# Designing a nanobody against ThiS

The target is the thiamine biosynthesis protein ThiS from Flavobacteriaceae.

Target sequence: MINIKVNHTSYQFPAQVTLDQILTQLDISVSGIAVAINEHIITRSQWVSTIPNDGDAVLIIKATQGG

Starting nanobody, numbered sequentially like the target: EVQLVESGGGLVQPGGSLRLSCAASGRTSSIRLLAWFRQAPGQEREFVAGITWNGLVTLYADSVRGRFTNSRDNSKNTLYLQMNSLRAEDTAVYYCAAHVGRDLLGMERMEIYDYWGQGTLVTVSS

Computed backbone of the complex, before any changes:
């Protein structure tokens, strides 16, 4: 297990988790979101190939649609 | 509907161990998160530990990290909390909670949990 911050909360995930898997495991709606790791935006095409390090900070940014 | 029943609370000396159980019944296939919260007398209910239903993602409060372990038995629809190295400050009523909705962020936030058990008392005292 490794520690990854997601929106300022430190969760434990299996080692080698991809950014795509982090979103899937937390059941996050991916419509209209941007994702950053350590303040660097990760594009949607890179989610499946991006493996955060232990202690990395993932920030999920929603484009709000009326609610 | 989901029903949660906690068990395993009791009186234990500092440094001791207890294992709490939370048995889920009803529409358990809808459960996405399970968590333990606790409430000491005169205090607000606070997060202890959470786990996704598939067991792959966990979160622990800083005060219990390394001492408590959350685990699931899928075949029994049961959440366990193994509590080791217990301290007087761990004295509280422990509640099991279940989240059935989408978006599993914020496991530590009491507001996302849809179903709650009645609680089991843990007393840590010499």
């Amino acid at each position: 297990m490794i520690n990854i911050k997601v929106n300022h909360t430190s969760y434990q995930f299996p080692a080698q988790v991809t950014l795509d898997q982090i979103l899937t495991q937390l059941d996050i709606s991916v419509s209209g979101i941007a994702v950053a790791i350590n303040e660097h935006i990760i594009t949607r095409s890179q989610w499946v190939s991006t493996i955060p390090n232990d202690g990395d900070a993932v920030l999920i940014i929603k484009a709000t649609q009326g609610g | 509907e989901v029903q949660l029943v906690e068990s395993g609370g009791g009186l234990v000396q500092p440094g001791g161990s207890l294992r709490l159980s939370c048995a889920a019944s009803g529409r358990t296939s809808s459960i996405r998160l399970l968590a333990w919260f606790r409430q000491a007398p005169g205090q607000e209910r606070e997060f202890v530990a959470g786990i996704t239903w598939n067991g792959l993602v966990t979160l622990y409060a800083d005060s219990v990290r390394g001492r408590f372990t959350n685990s699931r038995d899928n075949s029994k629809n049961t959440l366990y909390l193994q509590m080791n190295s217990l301290r007087a400050e761990d004295t509280a009523v422990y509640y099991c909670a279940a989240h059935v909705g989408r978006d599993l962020l914020g496991m530590e936030r009491m507001e996302i949990y849809d179903y709650w058990g009645q609680g089991t008392l843990v007393t840590v005292s010499s």

All structures and binding effects described here are predicted by computation, and none has been measured in a laboratory.

## CDR3 and the target's Asp27 and Ile28

What happens when R102L and L105I are made together? The binder's Arg102 rests against the target's Asp27 and forms a salt bridge with it, while its Leu105 touches the target's Val6, Tyr11 and Ile28.

Prediction: This variant is far less likely to bind, by the model, and the starting design remains the incumbent, the best so far. No reliable bound structure emerges. Leucine cannot pair with a negative charge, and isoleucine branches closer to the backbone than leucine, so either change could be responsible.

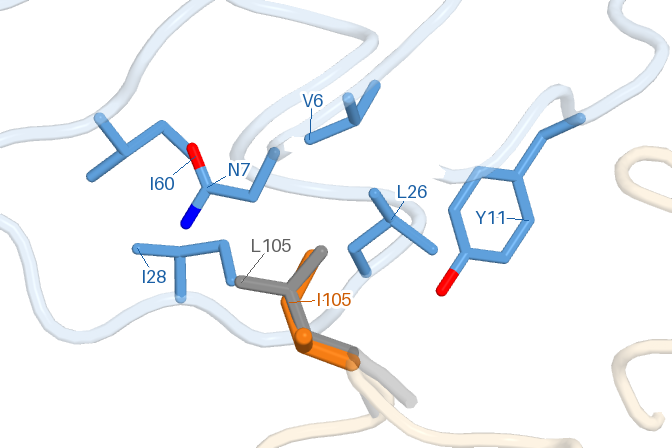
L105I near the target's Val6, Tyr11 and Ile28, with the old side chain in gray, the new one in orange and target residues in blue. Only one of the repeated predictions is pictured each time, with dashes for its possible hydrogen bonds; the text follows the consensus of the predictions, so the two can differ.

## CDR2 and the target's strand around Gln12

How does L56F fare? The binder's Leu56 lies against the target's Pro14 and Gln25.

Prediction: Computed binding goes up, and L56F joins the incumbent. Phe56 keeps both neighbors and also reaches the target's Phe13 and Val17. The ring probably covers more of this largely nonpolar patch, offsetting the packing lost between binder Val57 and target Gln25, and between binder Arg102 and target Asp27.

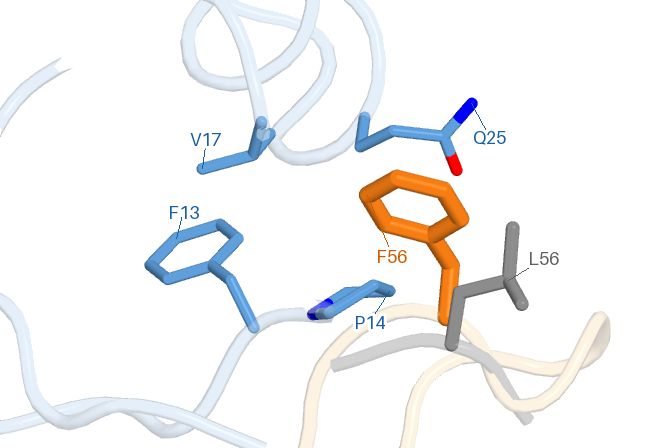
L56F beside the target's Phe13, Pro14, Val17 and Gln25.

What about L59I, where the binder's leucine sits on the target's Thr9 and Tyr11?

Prediction: The variant is predicted to bind more weakly, so Leu59 stays. Isoleucine touches the same residues, and the contacts alone do not explain the loss. Its different branching may fit the surface less well.

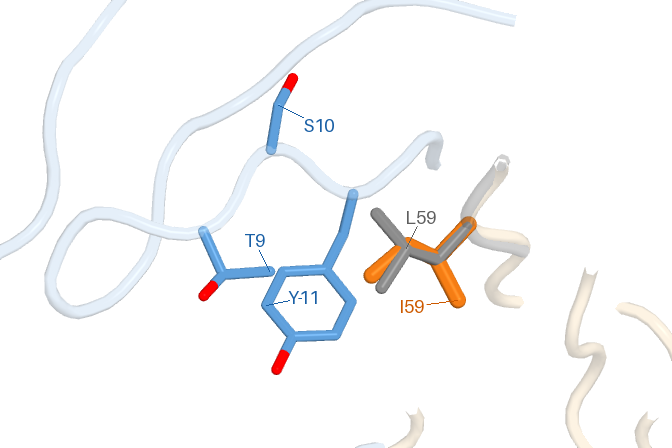
L59I beside the target's Thr9, Ser10 and Tyr11.

## Across the three binding loops

What follows from combining T58I and D103L? The binder's Thr58 has a backbone-to-backbone hydrogen bond with the target's Gln12, plus a further hydrogen bond to that residue. The binder's Asp103 pairs its backbone with that of the target's Asp27.

Prediction: The result is a large predicted loss, and neither change is kept. The model cannot place the nanobody with confidence. Both positions trade a polar side chain for a greasy one, which might unsettle their backbone pairing, but their effects cannot be separated.

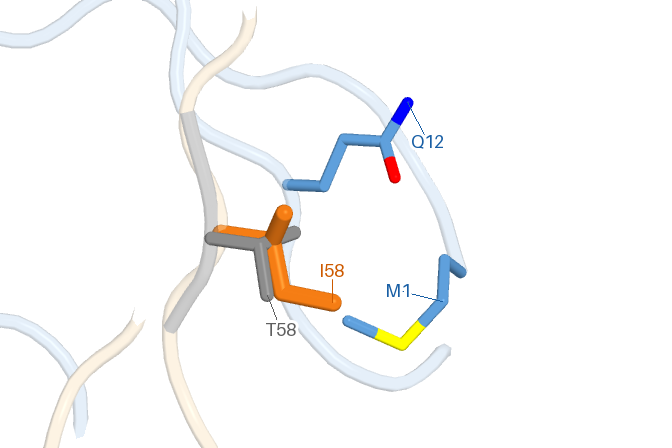
T58I beside the target's Met1 and Gln12.

What do R32N and L105W do together? In CDR1, the binder's Arg32 touches the target's Asp27 and makes a salt bridge with it. The binder's Leu105 nestles among the target's Val6, Tyr11 and Ile28.

Prediction: Computed binding drops sharply, leaving the incumbent unchanged. There is no trustworthy complex to inspect. Asparagine is short and uncharged, and tryptophan may be too bulky for the space leucine fills. Either could account for the drop.

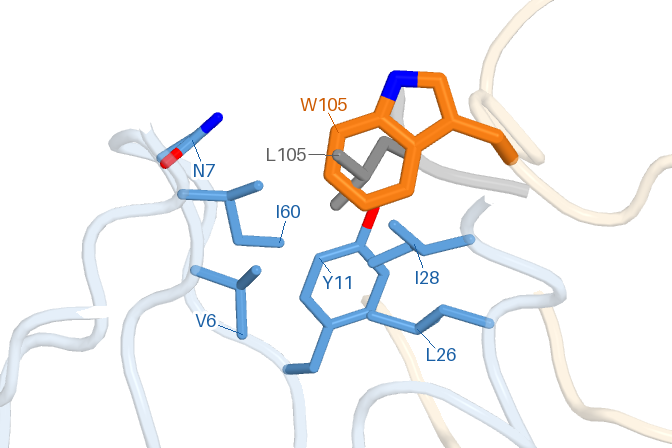
L105W among the target's Val6, Tyr11, Leu26 and Ile28.

How does T58L fare alongside M107W? The binder's Thr58 hydrogen-bonds to the target's Gln12, and its Met107 leans on the target's Tyr11.

Prediction: The predicted effect is positive, and both changes join Phe56 in the incumbent. Leu58 gives up threonine's extra hydrogen bond, but keeps the backbone pairing and meets the target's Met1. Trp107 spans the target's Tyr11 and Leu26. Nearby, binder Leu105 loses touch with target Val6 and Tyr11, and binder Gly106 loses its backbone hydrogen bond to Tyr11. The new nonpolar contacts may outweigh those losses, though this variant cannot divide the credit.

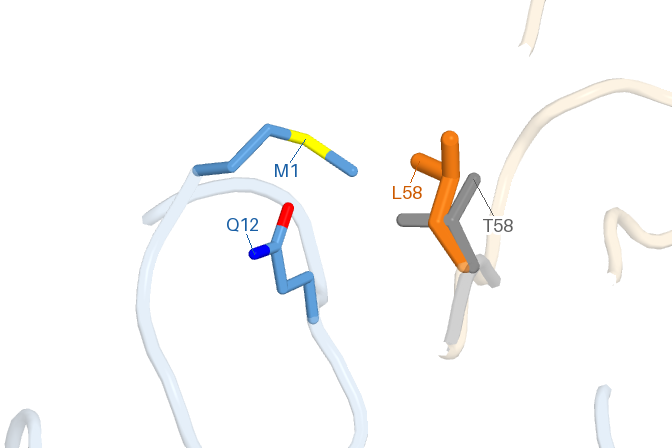
T58L next to the target's Met1 and Gln12.

What if F56L is paired with H99R? The binder's Phe56 covers the target's Phe13, Pro14, Val17 and Gln25, whereas its His99, in CDR3, has no lasting contact with the target.

Prediction: This variant is predicted to bind more tightly and becomes the incumbent, carrying Leu58, Arg99 and Trp107. The restored Leu56 touches only the target's Pro14 and Gln25, and Arg99 makes no consistent contact, so the contacts do not explain the gain. Arginine might act through loop shape or overall charge, but neither change is isolated here.

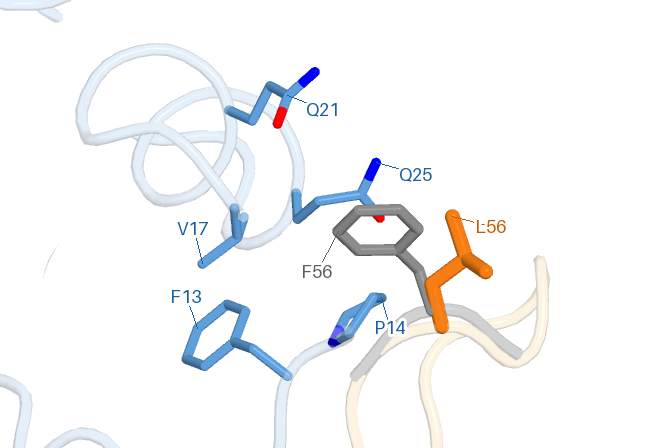
F56L near the target's Phe13, Pro14, Val17 and Gln25.

What comes of R32Y together with L56F? The binder's Arg32 forms a salt bridge with the target's Asp27, and its Leu56 rests on the target's Pro14 and Gln25.

Prediction: The predicted effect is strongly negative, so Arg32 and Leu56 both stay. Phe56 again reaches the target's Phe13 and Val17, but Tyr32 finds no stable partner. Since L56F alone helped in an earlier background, the missing salt bridge is the likelier cause, though that is an inference.

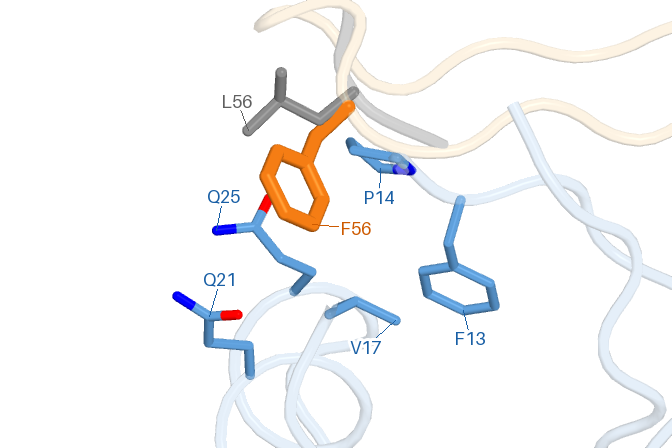
L56F shown with the target's Phe13, Pro14, Val17 and Gln25.

## CDR3 and the target's Tyr11, Leu26 and Lys62

What does W107I do by itself? The binder's Trp107 lies across the target's Tyr11 and Leu26.

Prediction: Binding becomes much less likely in the model, and Trp107 is retained. Ile107 touches Tyr11 but no longer reaches Leu26. Binder Leu105 regains its contact with target Val6, and binder Gly106 its hydrogen bond to target Tyr11, yet these do not compensate. The broad tryptophan ring appears to supply packing that a smaller side chain cannot.

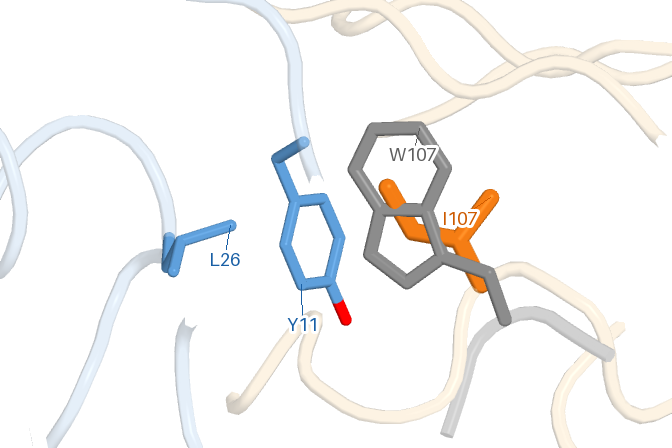
W107I beside the target's Tyr11 and Leu26.

What is the effect of D103N? In this incumbent, the binder's Asp103 pairs backbones with the target's Asp27 and also forms a salt bridge with the target's Lys62.

Prediction: Computed binding is about the same, and the incumbent keeps Asp103. Asparagine, similar in shape but neutral, preserves the backbone bond and loses the salt bridge. That charge pair therefore seems to add little, as is common for salt bridges exposed to water.

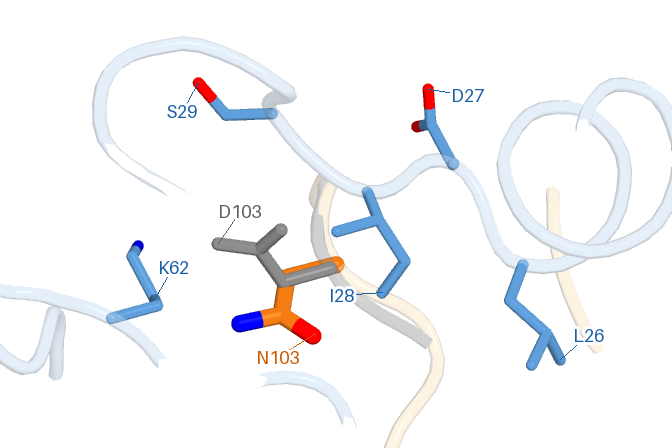
D103N near the target's Asp27 and Lys62.

And what of D103S, which replaces the same link to the target's Asp27 and Lys62?

Prediction: Here computed binding goes down, and the change is dropped. Ser103 has no salt bridge, and although a hydrogen bond to Asp27 remains, it no longer joins backbone to backbone. Asparagine also lacks the charge without a clear cost, so serine's smaller size or altered bonding geometry is the more plausible cause.

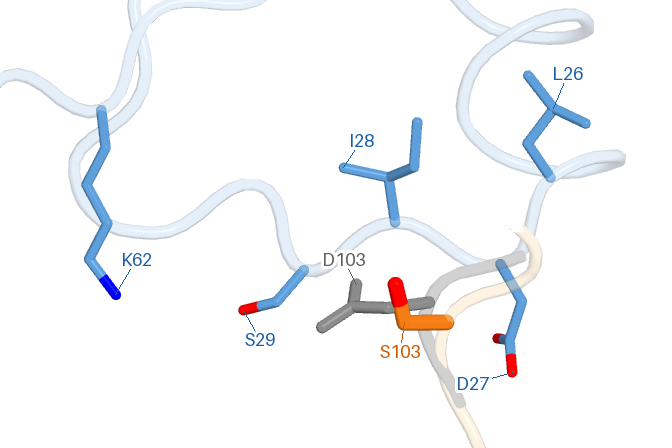
D103S near the target's Asp27 and Lys62.

## CDR2 and CDR3 around the target's Gln25 to Asp27

How do L56S and W107Y behave as a pair? The binder's Leu56 contacts the target's Pro14 and Gln25, and its Trp107 contacts the target's Tyr11 and Leu26.

Prediction: The variant is predicted to bind far more weakly and is set aside. Its position on the target is uncertain. Both replacements are smaller and offer less nonpolar surface, which may weaken packing in both loops, but neither can be singled out.

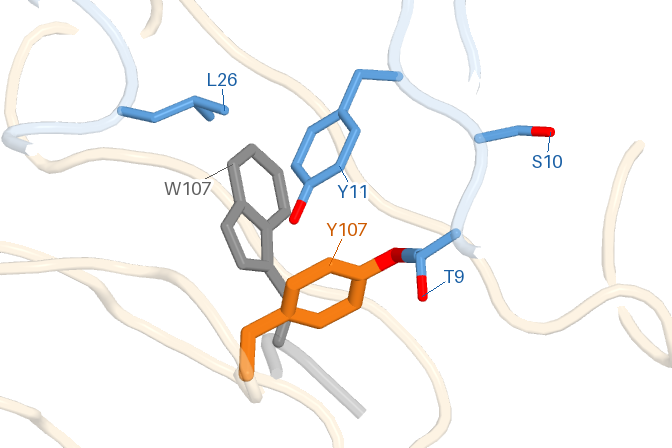
W107Y near the target's Thr9, Tyr11 and Leu26.

What happens when R102A accompanies W107I? The binder's Arg102 has its salt bridge and packing with the target's Asp27, while its Trp107 covers the target's Tyr11 and Leu26.

Prediction: A steep predicted loss leaves the incumbent in place, and no dependable binding arrangement appears. W107I was already very costly alone, so this says little about Arg102, even though alanine cannot form its salt bridge.

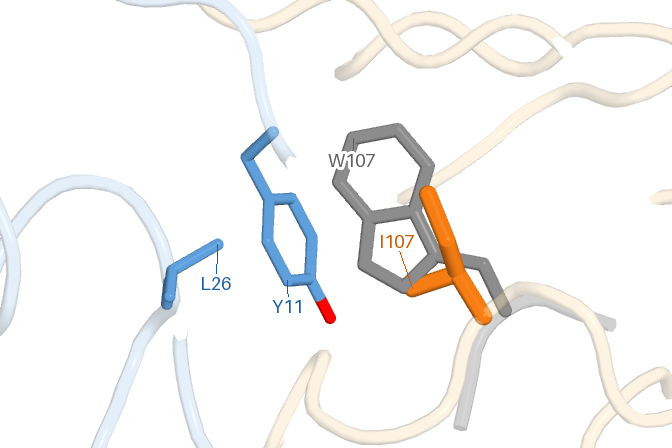
W107I shown with the target's Tyr11 and Leu26.

## CDR2 and the target's Thr9, Gln12 and Gln25

How does L58R fare? In the incumbent, the binder's Leu58 holds the target only through its backbone bond with Gln12.

Prediction: The predicted effect is roughly neutral, and Leu58 stays. Arg58 keeps the backbone bond and lies against the target's Met1. Main-chain pairing can accommodate quite different side chains, which probably explains the tolerance.

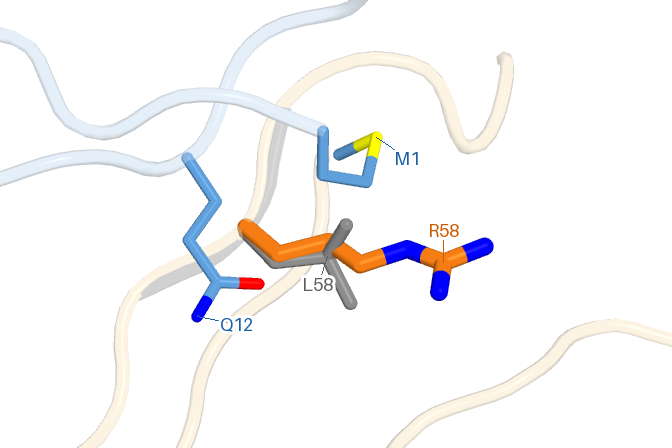
L58R beside the target's Met1 and Gln12.

What about L56Q, at the binder leucine that touches the target's Pro14 and Gln25?

Prediction: Computed binding holds about level, so the incumbent keeps Leu56. Gln56 retains both contacts and adds a hydrogen bond to Gln25. The bond may merely repay the cost of drawing a polar group out of water.

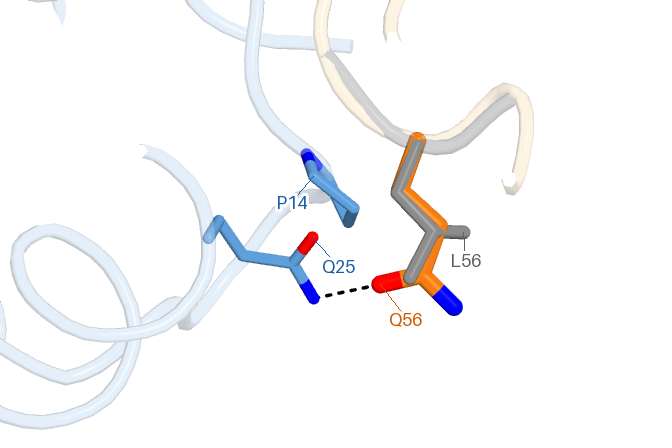
L56Q beside the target's Pro14 and Gln25.

What does L59F do, where the binder's Leu59 meets the target's Thr9 and Tyr11?

Prediction: This variant is much less likely to bind, by the model, and Leu59 is kept. Phenylalanine touches the same residues, so the contacts give no explanation. Taken with L59I, the result suggests a site sensitive to side-chain shape.

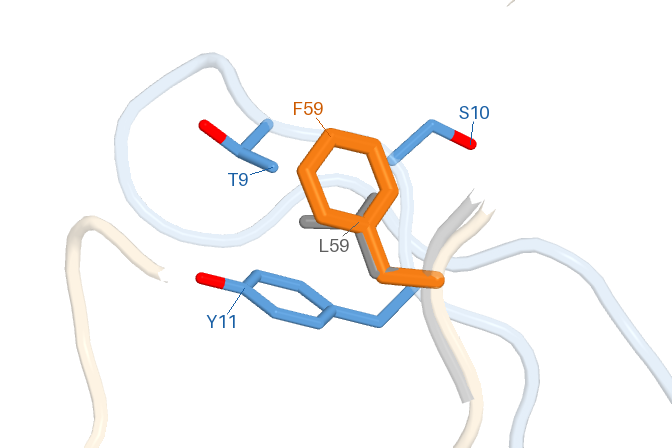
L59F beside the target's Thr9, Ser10 and Tyr11.

## The whole interface

The best design carries T58L, H99R and M107W. It is predicted to bind far more tightly than the start, with a confidently modelled interface.

Its sequence: EVQLVESGGGLVQPGGSLRLSCAASGRTSSIRLLAWFRQAPGQEREFVAGITWNGLVLLYADSVRGRFTNSRDNSKNTLYLQMNSLRAEDTAVYYCAARVGRDLLGWERMEIYDYWGQGTLVTVSS

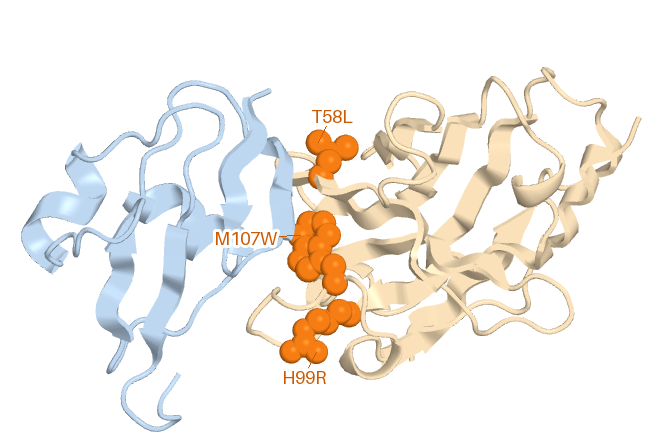
The final complex, with the target in pale blue, the binder in pale orange and side chains that differ from the start as orange spheres.

What does this target want from a binder? The predictions favor nonpolar cover around the target's Tyr11: tryptophan at binder position 107, reaching target Leu26, and leucine at 59. They favor keeping binder Arg32 and Arg102 against target Asp27, and binder Leu105 against target Ile28, although these were only changed in pairs. Backbone bonds from binder positions 58, 103 and 104 to target Gln12, Asp27 and Leu26 hold the loops in the model.

Within the binder, position 58 accepts leucine or arginine, and 103 aspartate or asparagine. Position 56 accepts leucine or glutamine, with phenylalanine helpful in the starting background. Arg99 is carried along without a demonstrated role. The predictions argue against isoleucine at 107, isoleucine or phenylalanine at 59, serine at 103 and, less certainly, removing either arginine that faces the target's Asp27.